Fitting a minibinder to a GreA/GreB C-terminal domain

This site poses a problem of mixed chemistry: nonpolar side chains on the target's strands lie among polar loops and helices bearing lysine and glutamine, so a partner must bury greasy surface without stranding polar groups. The target is the C-terminal region of a GreA/GreB transcription elongation factor from Owenweeksia hongkongensis. Every structure and every verdict on binding here is computed, not measured.

Target sequence: MNKKELFENLNSILENKISILKEAFAEKREDLLSESKSTAGDKHETGRAMIQLEQEKLSSQLVQLQKQRDMLIRINPKKQCNTVQMGALVETDKGAYFISTGLGQIKHEGSLIFAIAPTSPVAQAMLGKSVNDTFEFNSTKQTIHSIA

Starting binder, 94 residues: QFLYYSANFSPEEAKKFAEELAAKGKPSEIAKLAIDYLGYYDGDQYEELRKELEELLANGASDEEIIEKLLEVADFLTMSKDEFLDMIDYMQSQ

Predicted structure:
Amino acid sequence: MNKKELFENLNSILENKISILKEAFAEKREDLLSESKSTAGDKHETGRAMIQLEQEKLSSQLVQLQKQRDMLIRINPKKQCNTVQMGALVETDKGAYFISTGLGQIKHEGSLIFAIAPTSPVAQAMLGKSVNDTFEFNSTKQTIHSIA
Amino acid sequence: QFLYYSANFSPEEAKKFAEELAAKGKPSEIAKLAIDYLGYYDGDQYEELRKELEELLANGASDEEIIEKLLEVADFLTMSKDEFLDMIDYMQSQ
């Protein structure tokens, strides 16, 4: 498994998700402008309120994805890691984990990999551990087979 | 009712998704898998979603209430219907 190619794939996935939300946000902004111009008195205040609420929720999602991208770009994907830490690619008997940013389950070249932030519950269970160490998450014990 | 919509779902897609979730299995069991899956994420909103699912289960919430919360989770994760259902299948196989 190539950590640099995985890192580049994660960047691409994040940028695509951000792009989708930016377009949705821009669409809601246009909806809000159109609603304001149609001005029909109090009947349309409820419509404007709903559009504004949707826009605020989209903005919150976008901010979260931008934070995740900022975490990801700080990683040097060429750095070899010997313990579970930020930037480590960890393989266990149950799966593969890239300690980076929280994107969850990722398909990469036919394999499933979990992109997880170091502060996530699953990462907290394994941080600082080495090859052959065990950890438990979701009542399942796992053994670390490799760290890169 | 799906007040929290984003780029992922039209109202018709949300209804179809809810129907497919209900057909997939017991919503309470699916929620347990989603709670486990949210442990791969970090952030106050992910923690809040996990807590909300746990509270629904503890309070014996209806299948409909649980399904509505699951759609909110999928939407916040920016997952398509198929991606969310595939994730549930993976979590079941663990």

Each design is compared with the incumbent, the best binder so far, initially the starting one. Replaced residues belong to the binder, and the residues they touch to the target.

1. L to W at position 3 and Y to E at position 4 alter the N-terminal loop, where L3 grazes M50 and K57 and Y4 rests on K57. With these replacements, the incumbent is predicted to be matched. W3 finds no lasting partner and E4 only brushes E54, suggesting that the old contacts contribute little. The incumbent stays.

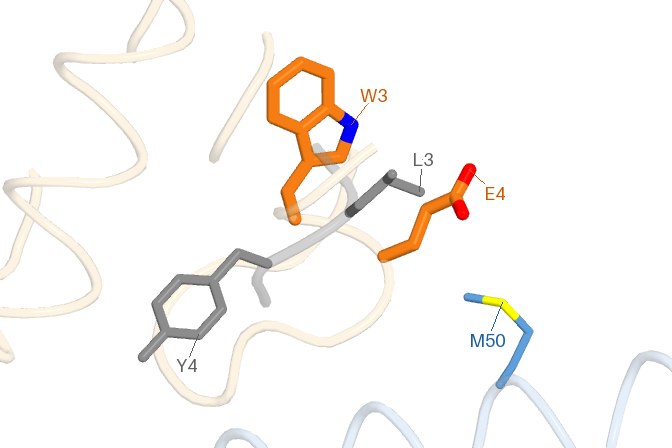
Y4E and L3W near target M50, with the old binder laid onto the new pose; old side chains are gray, new ones orange and target residues blue. The close-ups each come from a single predicted structure, whose polar contacts are dashed; a bond that most other predictions lack is treated as absent in the text.

2. A to L at position 7 enlarges a loop residue that skims L21, A24 and L58; D to A at position 75 trims a helix 4 residue whose backbone hydrogen-bonds to Q61. Predicted affinity holds steady. L7 packs against L21 and L58, without net benefit, and A75 keeps the bond, which needs no particular side chain. Neither is kept.

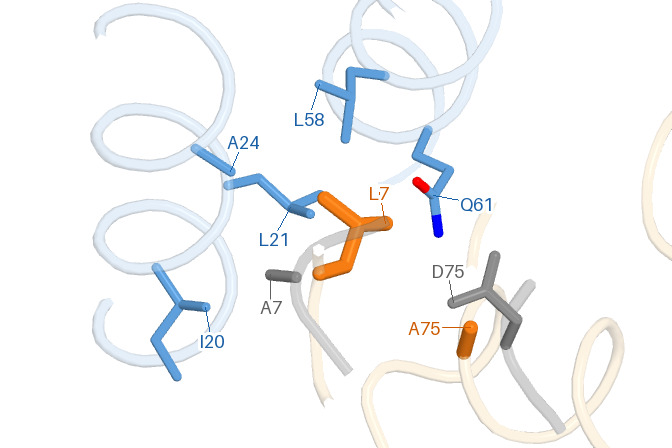
A7L and D75A with target I20, L21, A24, L58 and Q61.

3. Y to H at position 41 changes a loop ring that lies across G102, L103 and G104 and hydrogen-bonds to the L103 backbone. L to N at position 77 changes a helix 4 residue just reaching K17. Modelled binding worsens, and the pair is dropped. No reliable pose emerges; both replacements add polarity, and either could be responsible.

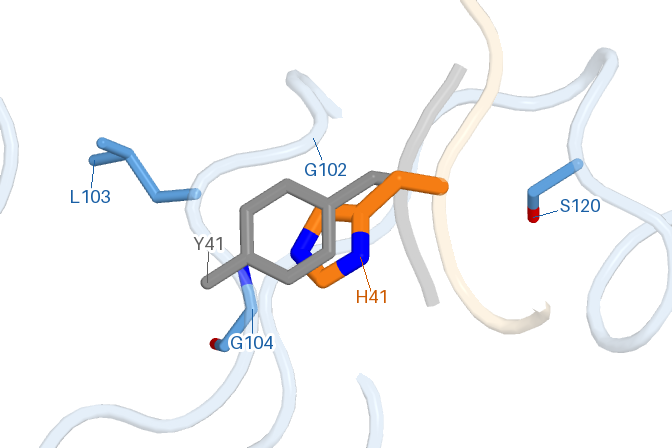
Y41H with target G102, L103, G104 and S120.

4. D to I at position 36 and Y to M at position 40 both fall in helix 2. D36 leans on N138, while Y40 sits among Y97, F114, I116, V122 and F137. The incumbent is predicted to remain much the better binder. The complex cannot be placed with confidence. Methionine may fill this aromatic-lined pocket less well than a ring, though I36 could share the blame.

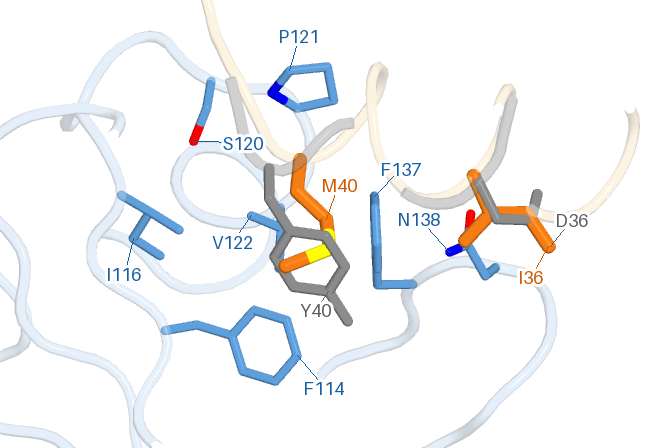
Y40M and D36I laid onto the earlier pose, with target F114, I116, V122, F137 and N138.

5. Y to F at position 40 removes the hydroxyl from that pocket ring, and F to M at position 76 replaces a helix 4 ring lying against Q61. Computed affinity is about level, so the incumbent stands. F40 retains its neighbours except Y97, while M76 has no persistent contact. The hydroxyl at 40 and the ring at 76 both look dispensable.

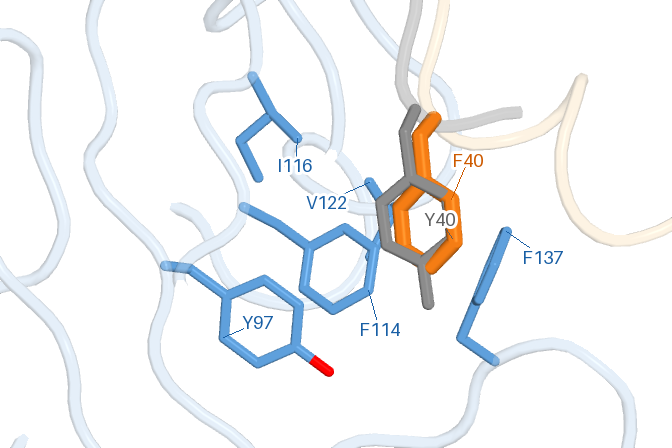
Y40F with target Y97, F114, I116, V122 and F137.

6. D to N at position 42 neutralizes a loop residue that hydrogen-bonds to T119 and packs against T119 and S120. D to F at position 75 puts a ring where the backbone binds Q61. Predicted binding holds, and neither is adopted. N42 reproduces the aspartate's contacts, so the charge seems unnecessary. F75 keeps the backbone bond and adds packing on K57 and Q61, to no evident advantage.

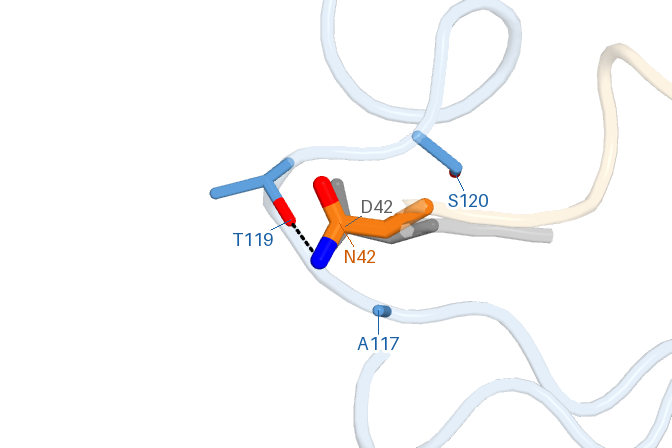
D42N with target A117, T119 and S120.

7. M to E at position 87 and Y to W at position 90 modify helix 5, where M87 grazes Q105 and Y90 covers L112 and F114. The incumbent is expected to bind better, and stays. The new pose is uncertain, so contacts cannot tell us whether the added charge or the bulkier ring is at fault.

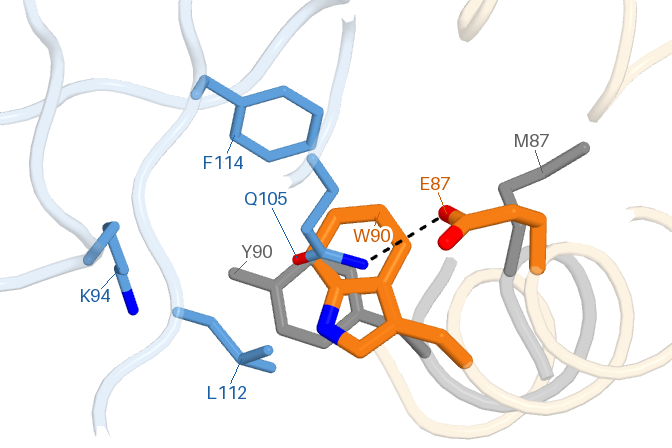
Y90W and M87E with target K94, Q105, L112 and F114.

8. Y to F at position 40 returns to the pocket, now with T to E at position 78, a loop residue that hydrogen-bonds to K17 through backbone and side chain. Predicted affinity falls steeply, with no dependable pose, and the design is discarded. Since design 5 tolerates F40, suspicion falls on E78. Glutamate might seem a natural partner for lysine, but threonine's short reach may fit better here.

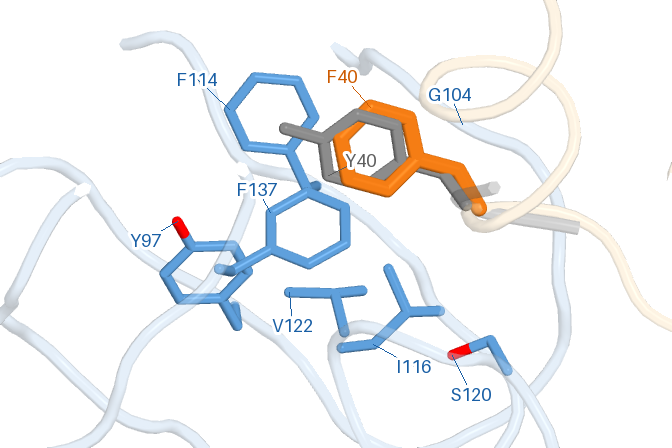
Y40F with target Y97, F114, I116, V122 and F137.

9. D to M at position 36 alters the contact with N138, and Y to P at position 40 removes the pocket ring. Modelled binding worsens greatly, leaving the incumbent in place. There is no trustworthy pose, but proline would plausibly leave the pocket underfilled and disturb helix 2, as it lacks a backbone NH. The effect of M36 cannot be separated.

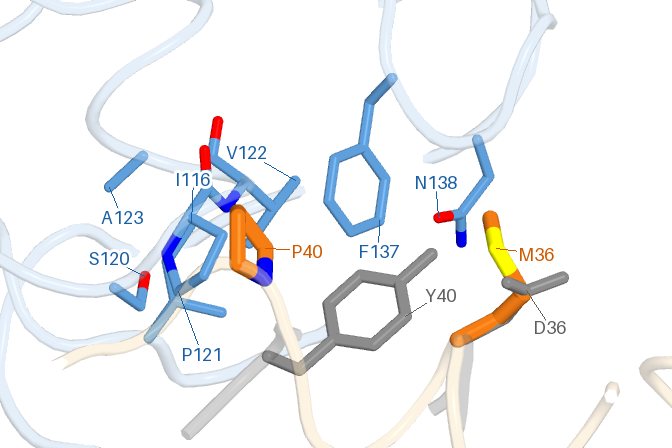
Y40P and D36M laid onto the earlier pose, with target I116, V122, F137 and N138.

10. D to N at position 42, beside T119 and S120, is paired with L to E at position 77, on the fringe of K17. The incumbent is predicted to stay far ahead. No convincing pose forms. N42 is tolerated in design 6, which implicates E77. Both polar replacements at 77 accompany losses, so this leucine may support the binder's own fold.

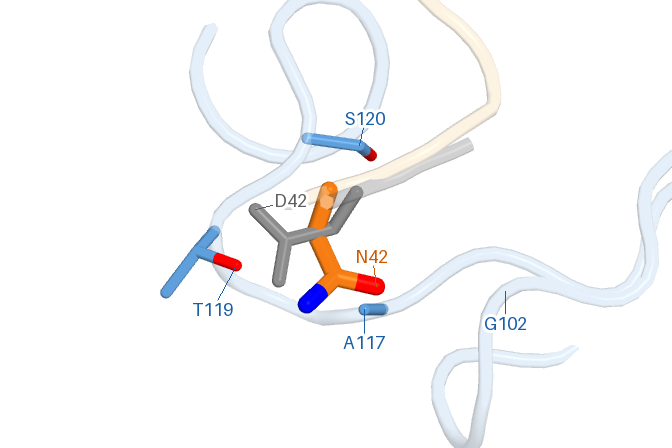
D42N with target G102, A117, T119 and S120.

11. Y to R at position 5 changes a loop residue with no stable target contact; Y to F at position 41 removes the hydroxyl from the ring over G102 to G104. Predicted affinity rises, and this becomes the incumbent. R5 only brushes E54. F41 keeps the packing but loses the bond to L103, and binder G39 loses its backbone bond to V122. Glycines leave a flat surface that may suit a nonpolar ring, but the contacts do not explain the gain or assign it to either replacement.

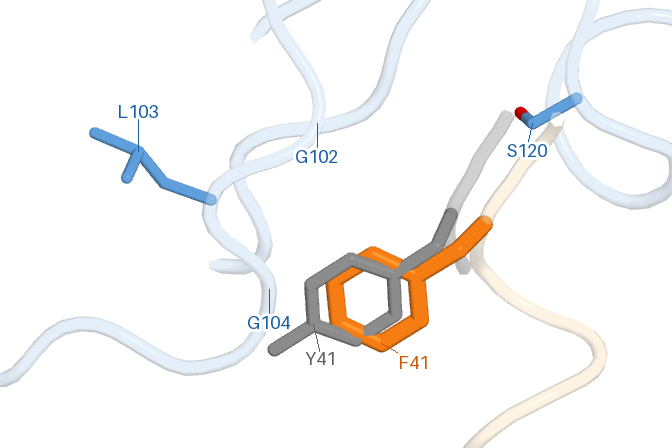
Y41F with target G102, L103, G104 and S120.

12. G to R at position 39 adds a side chain to helix 2 where glycine skims P121, V122 and F137. F to H at position 76 changes a ring now only grazing Q61. Computed binding improves, and both carry forward. R39 packs against P121 and F137, hydrogen-bonds to N138 and regains the backbone bond to V122, while H76 remains marginal. Arginine is the likelier contributor, its aliphatic stem suiting the nonpolar patch and its polar tip the asparagine.

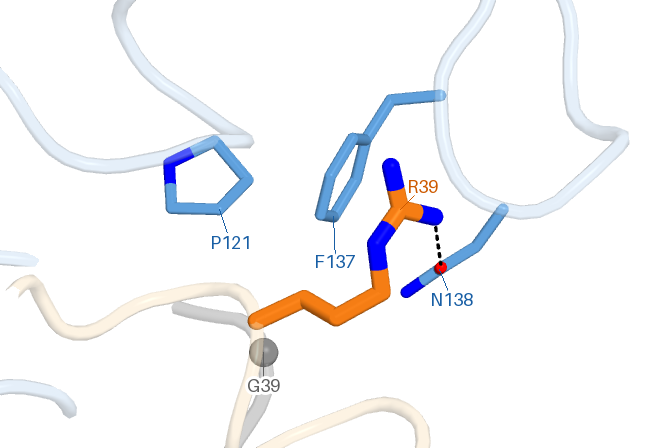
G39R with target P121, F137 and N138.

13. Y to M at position 37 replaces a helix 2 ring that packs on Q105 and F114 and hydrogen-bonds to the Q105 backbone. Y to E at position 90 replaces one that covers L112 and F114 and now bonds to the K94 backbone. The incumbent is predicted to remain far stronger, and is retained. M37 loses all steady contact, and E90 touches Q105 and L112. Stripping both rings from F114 probably costs much, and methionine cannot supply tyrosine's hydrogen bond.

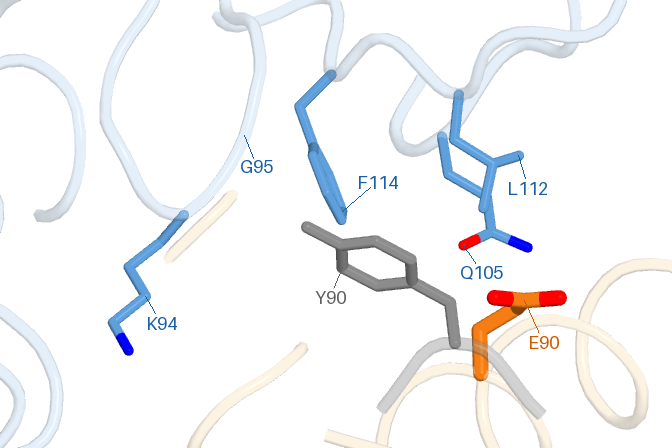
Y90E with target K94, Q105, L112 and F114.

14. D to V at position 42 removes the polar partner of T119, and Y to I at position 90 swaps the ring over L112 and F114 for a branched chain. Predicted affinity drops sharply, and both are rejected. The pose shifts: V42 barely reaches G102, A117 and S120, and binder D36 leaves N138. I90 still packs on L112 and F114, plus Q105, making the lost T119 bond the likelier cause, though it is not isolated.

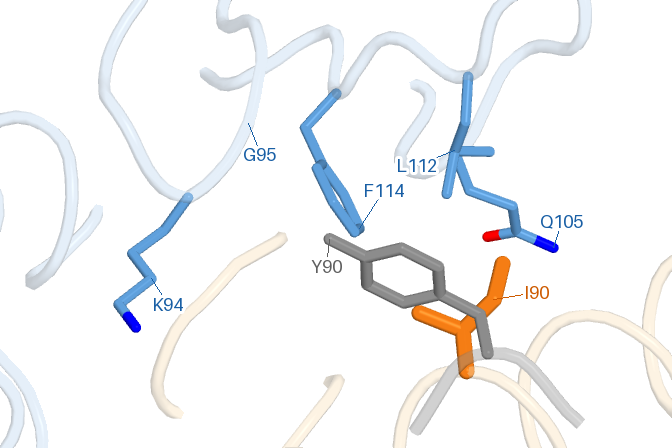
Y90I with target K94, Q105, L112 and F114.

15. F to L at position 41 removes the ring over G102 to G104, while D to E at position 42 lengthens the partner of T119 and S120. Modelled binding is much worse, so the incumbent stays. L41 makes only glancing contacts, E42 keeps T119 but loses S120, and binder R39 lets go of P121 and V122. The loop seems to need a close fit, which either replacement could spoil.

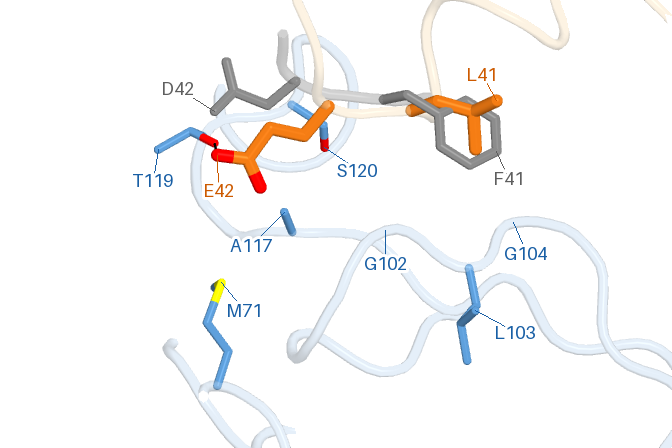
D42E and F41L with target G102, L103, G104, T119 and S120.

16. D to E at position 75 lengthens an acid that now forms a salt bridge with K57, alongside its backbone bond to Q61. Y to N at position 90 shrinks the residue touching K94, L112 and F114. The incumbent is predicted to be outperformed, and this design takes over. E75 keeps both interactions and adds packing on K57. N90 gives up K94 and F114 but hydrogen-bonds to Q105, packing on it and L112. Either the longer reach or the amide pairing may help; a ring at 90 is apparently not required.

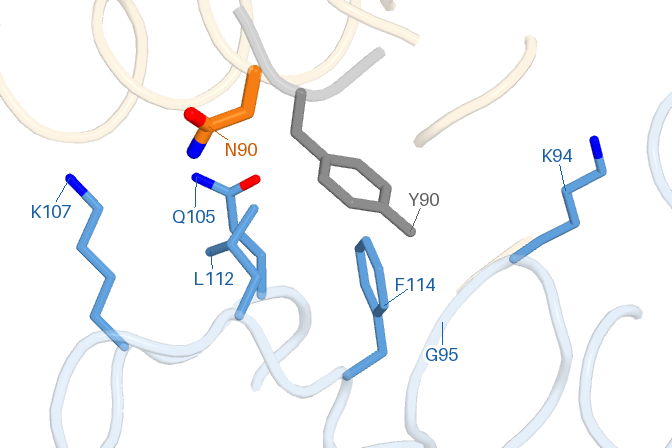
Y90N with target K94, Q105, L112 and F114.

17. R to Q at position 5, in the N-terminal loop, and M to F at position 91, in helix 5, change two residues without steady target contacts. Predicted affinity rises, and both are kept. Q5 remains unengaged, whereas F91 packs against F114. That aromatic contact, on a ring that position 90 no longer covers, is the probable source of the gain.

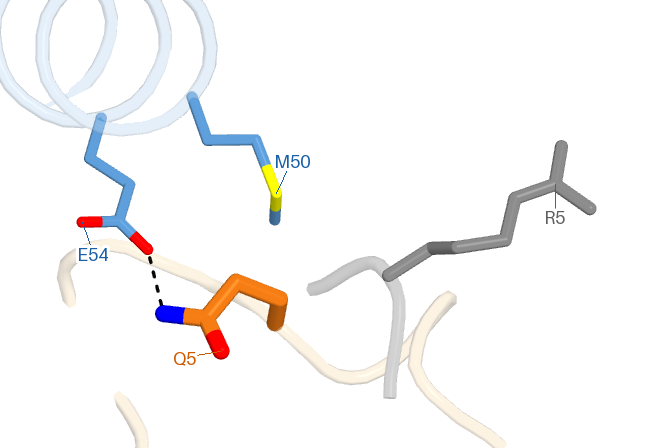
R5Q near target M50 and E54, with the old binder laid onto the new pose.

Design 17 is the best overall, with a confidently modelled interface and far better predicted binding than the start. It carries Q5, R39, F41, E75, H76, N90 and F91.

Final binder: QFLYQSANFSPEEAKKFAEELAAKGKPSEIAKLAIDYLRYFDGDQYEELRKELEELLANGASDEEIIEKLLEVAEHLTMSKDEFLDMIDNFQSQ

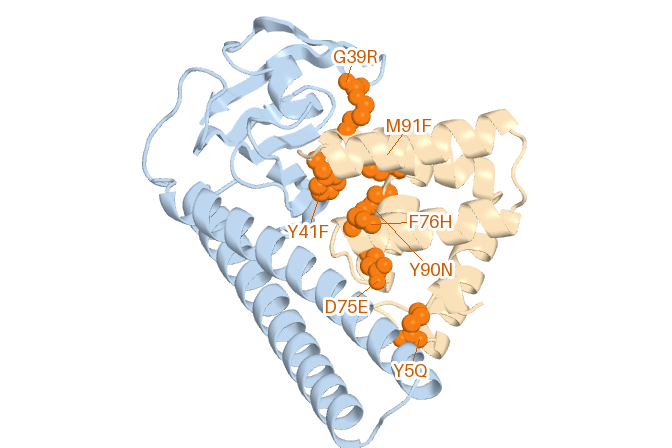
The final complex, with the target pale blue, the binder pale orange and side chains that differ from the start as orange spheres.

The predictions favor an interface built on binder positions 37 to 42: tyrosine at 37 against target Q105 and F114, arginine at 39 across P121, F137 and N138, an aromatic ring at 40 among F114, I116, V122 and F137, phenylalanine at 41 over G102 to G104, and a short polar residue at 42 for T119. Around this core they favor glutamate at 75 for target K57, threonine at 78 near K17, asparagine at 90 for Q105 and phenylalanine at 91 for F114. Because replacements come in pairs, individual preferences remain inferences. With that caution, the predictions argue against losing the rings at 37, 40 or 41, making 42 longer or nonpolar, and putting polar residues at 77 or glutamate at 78 simply because a target lysine is nearby.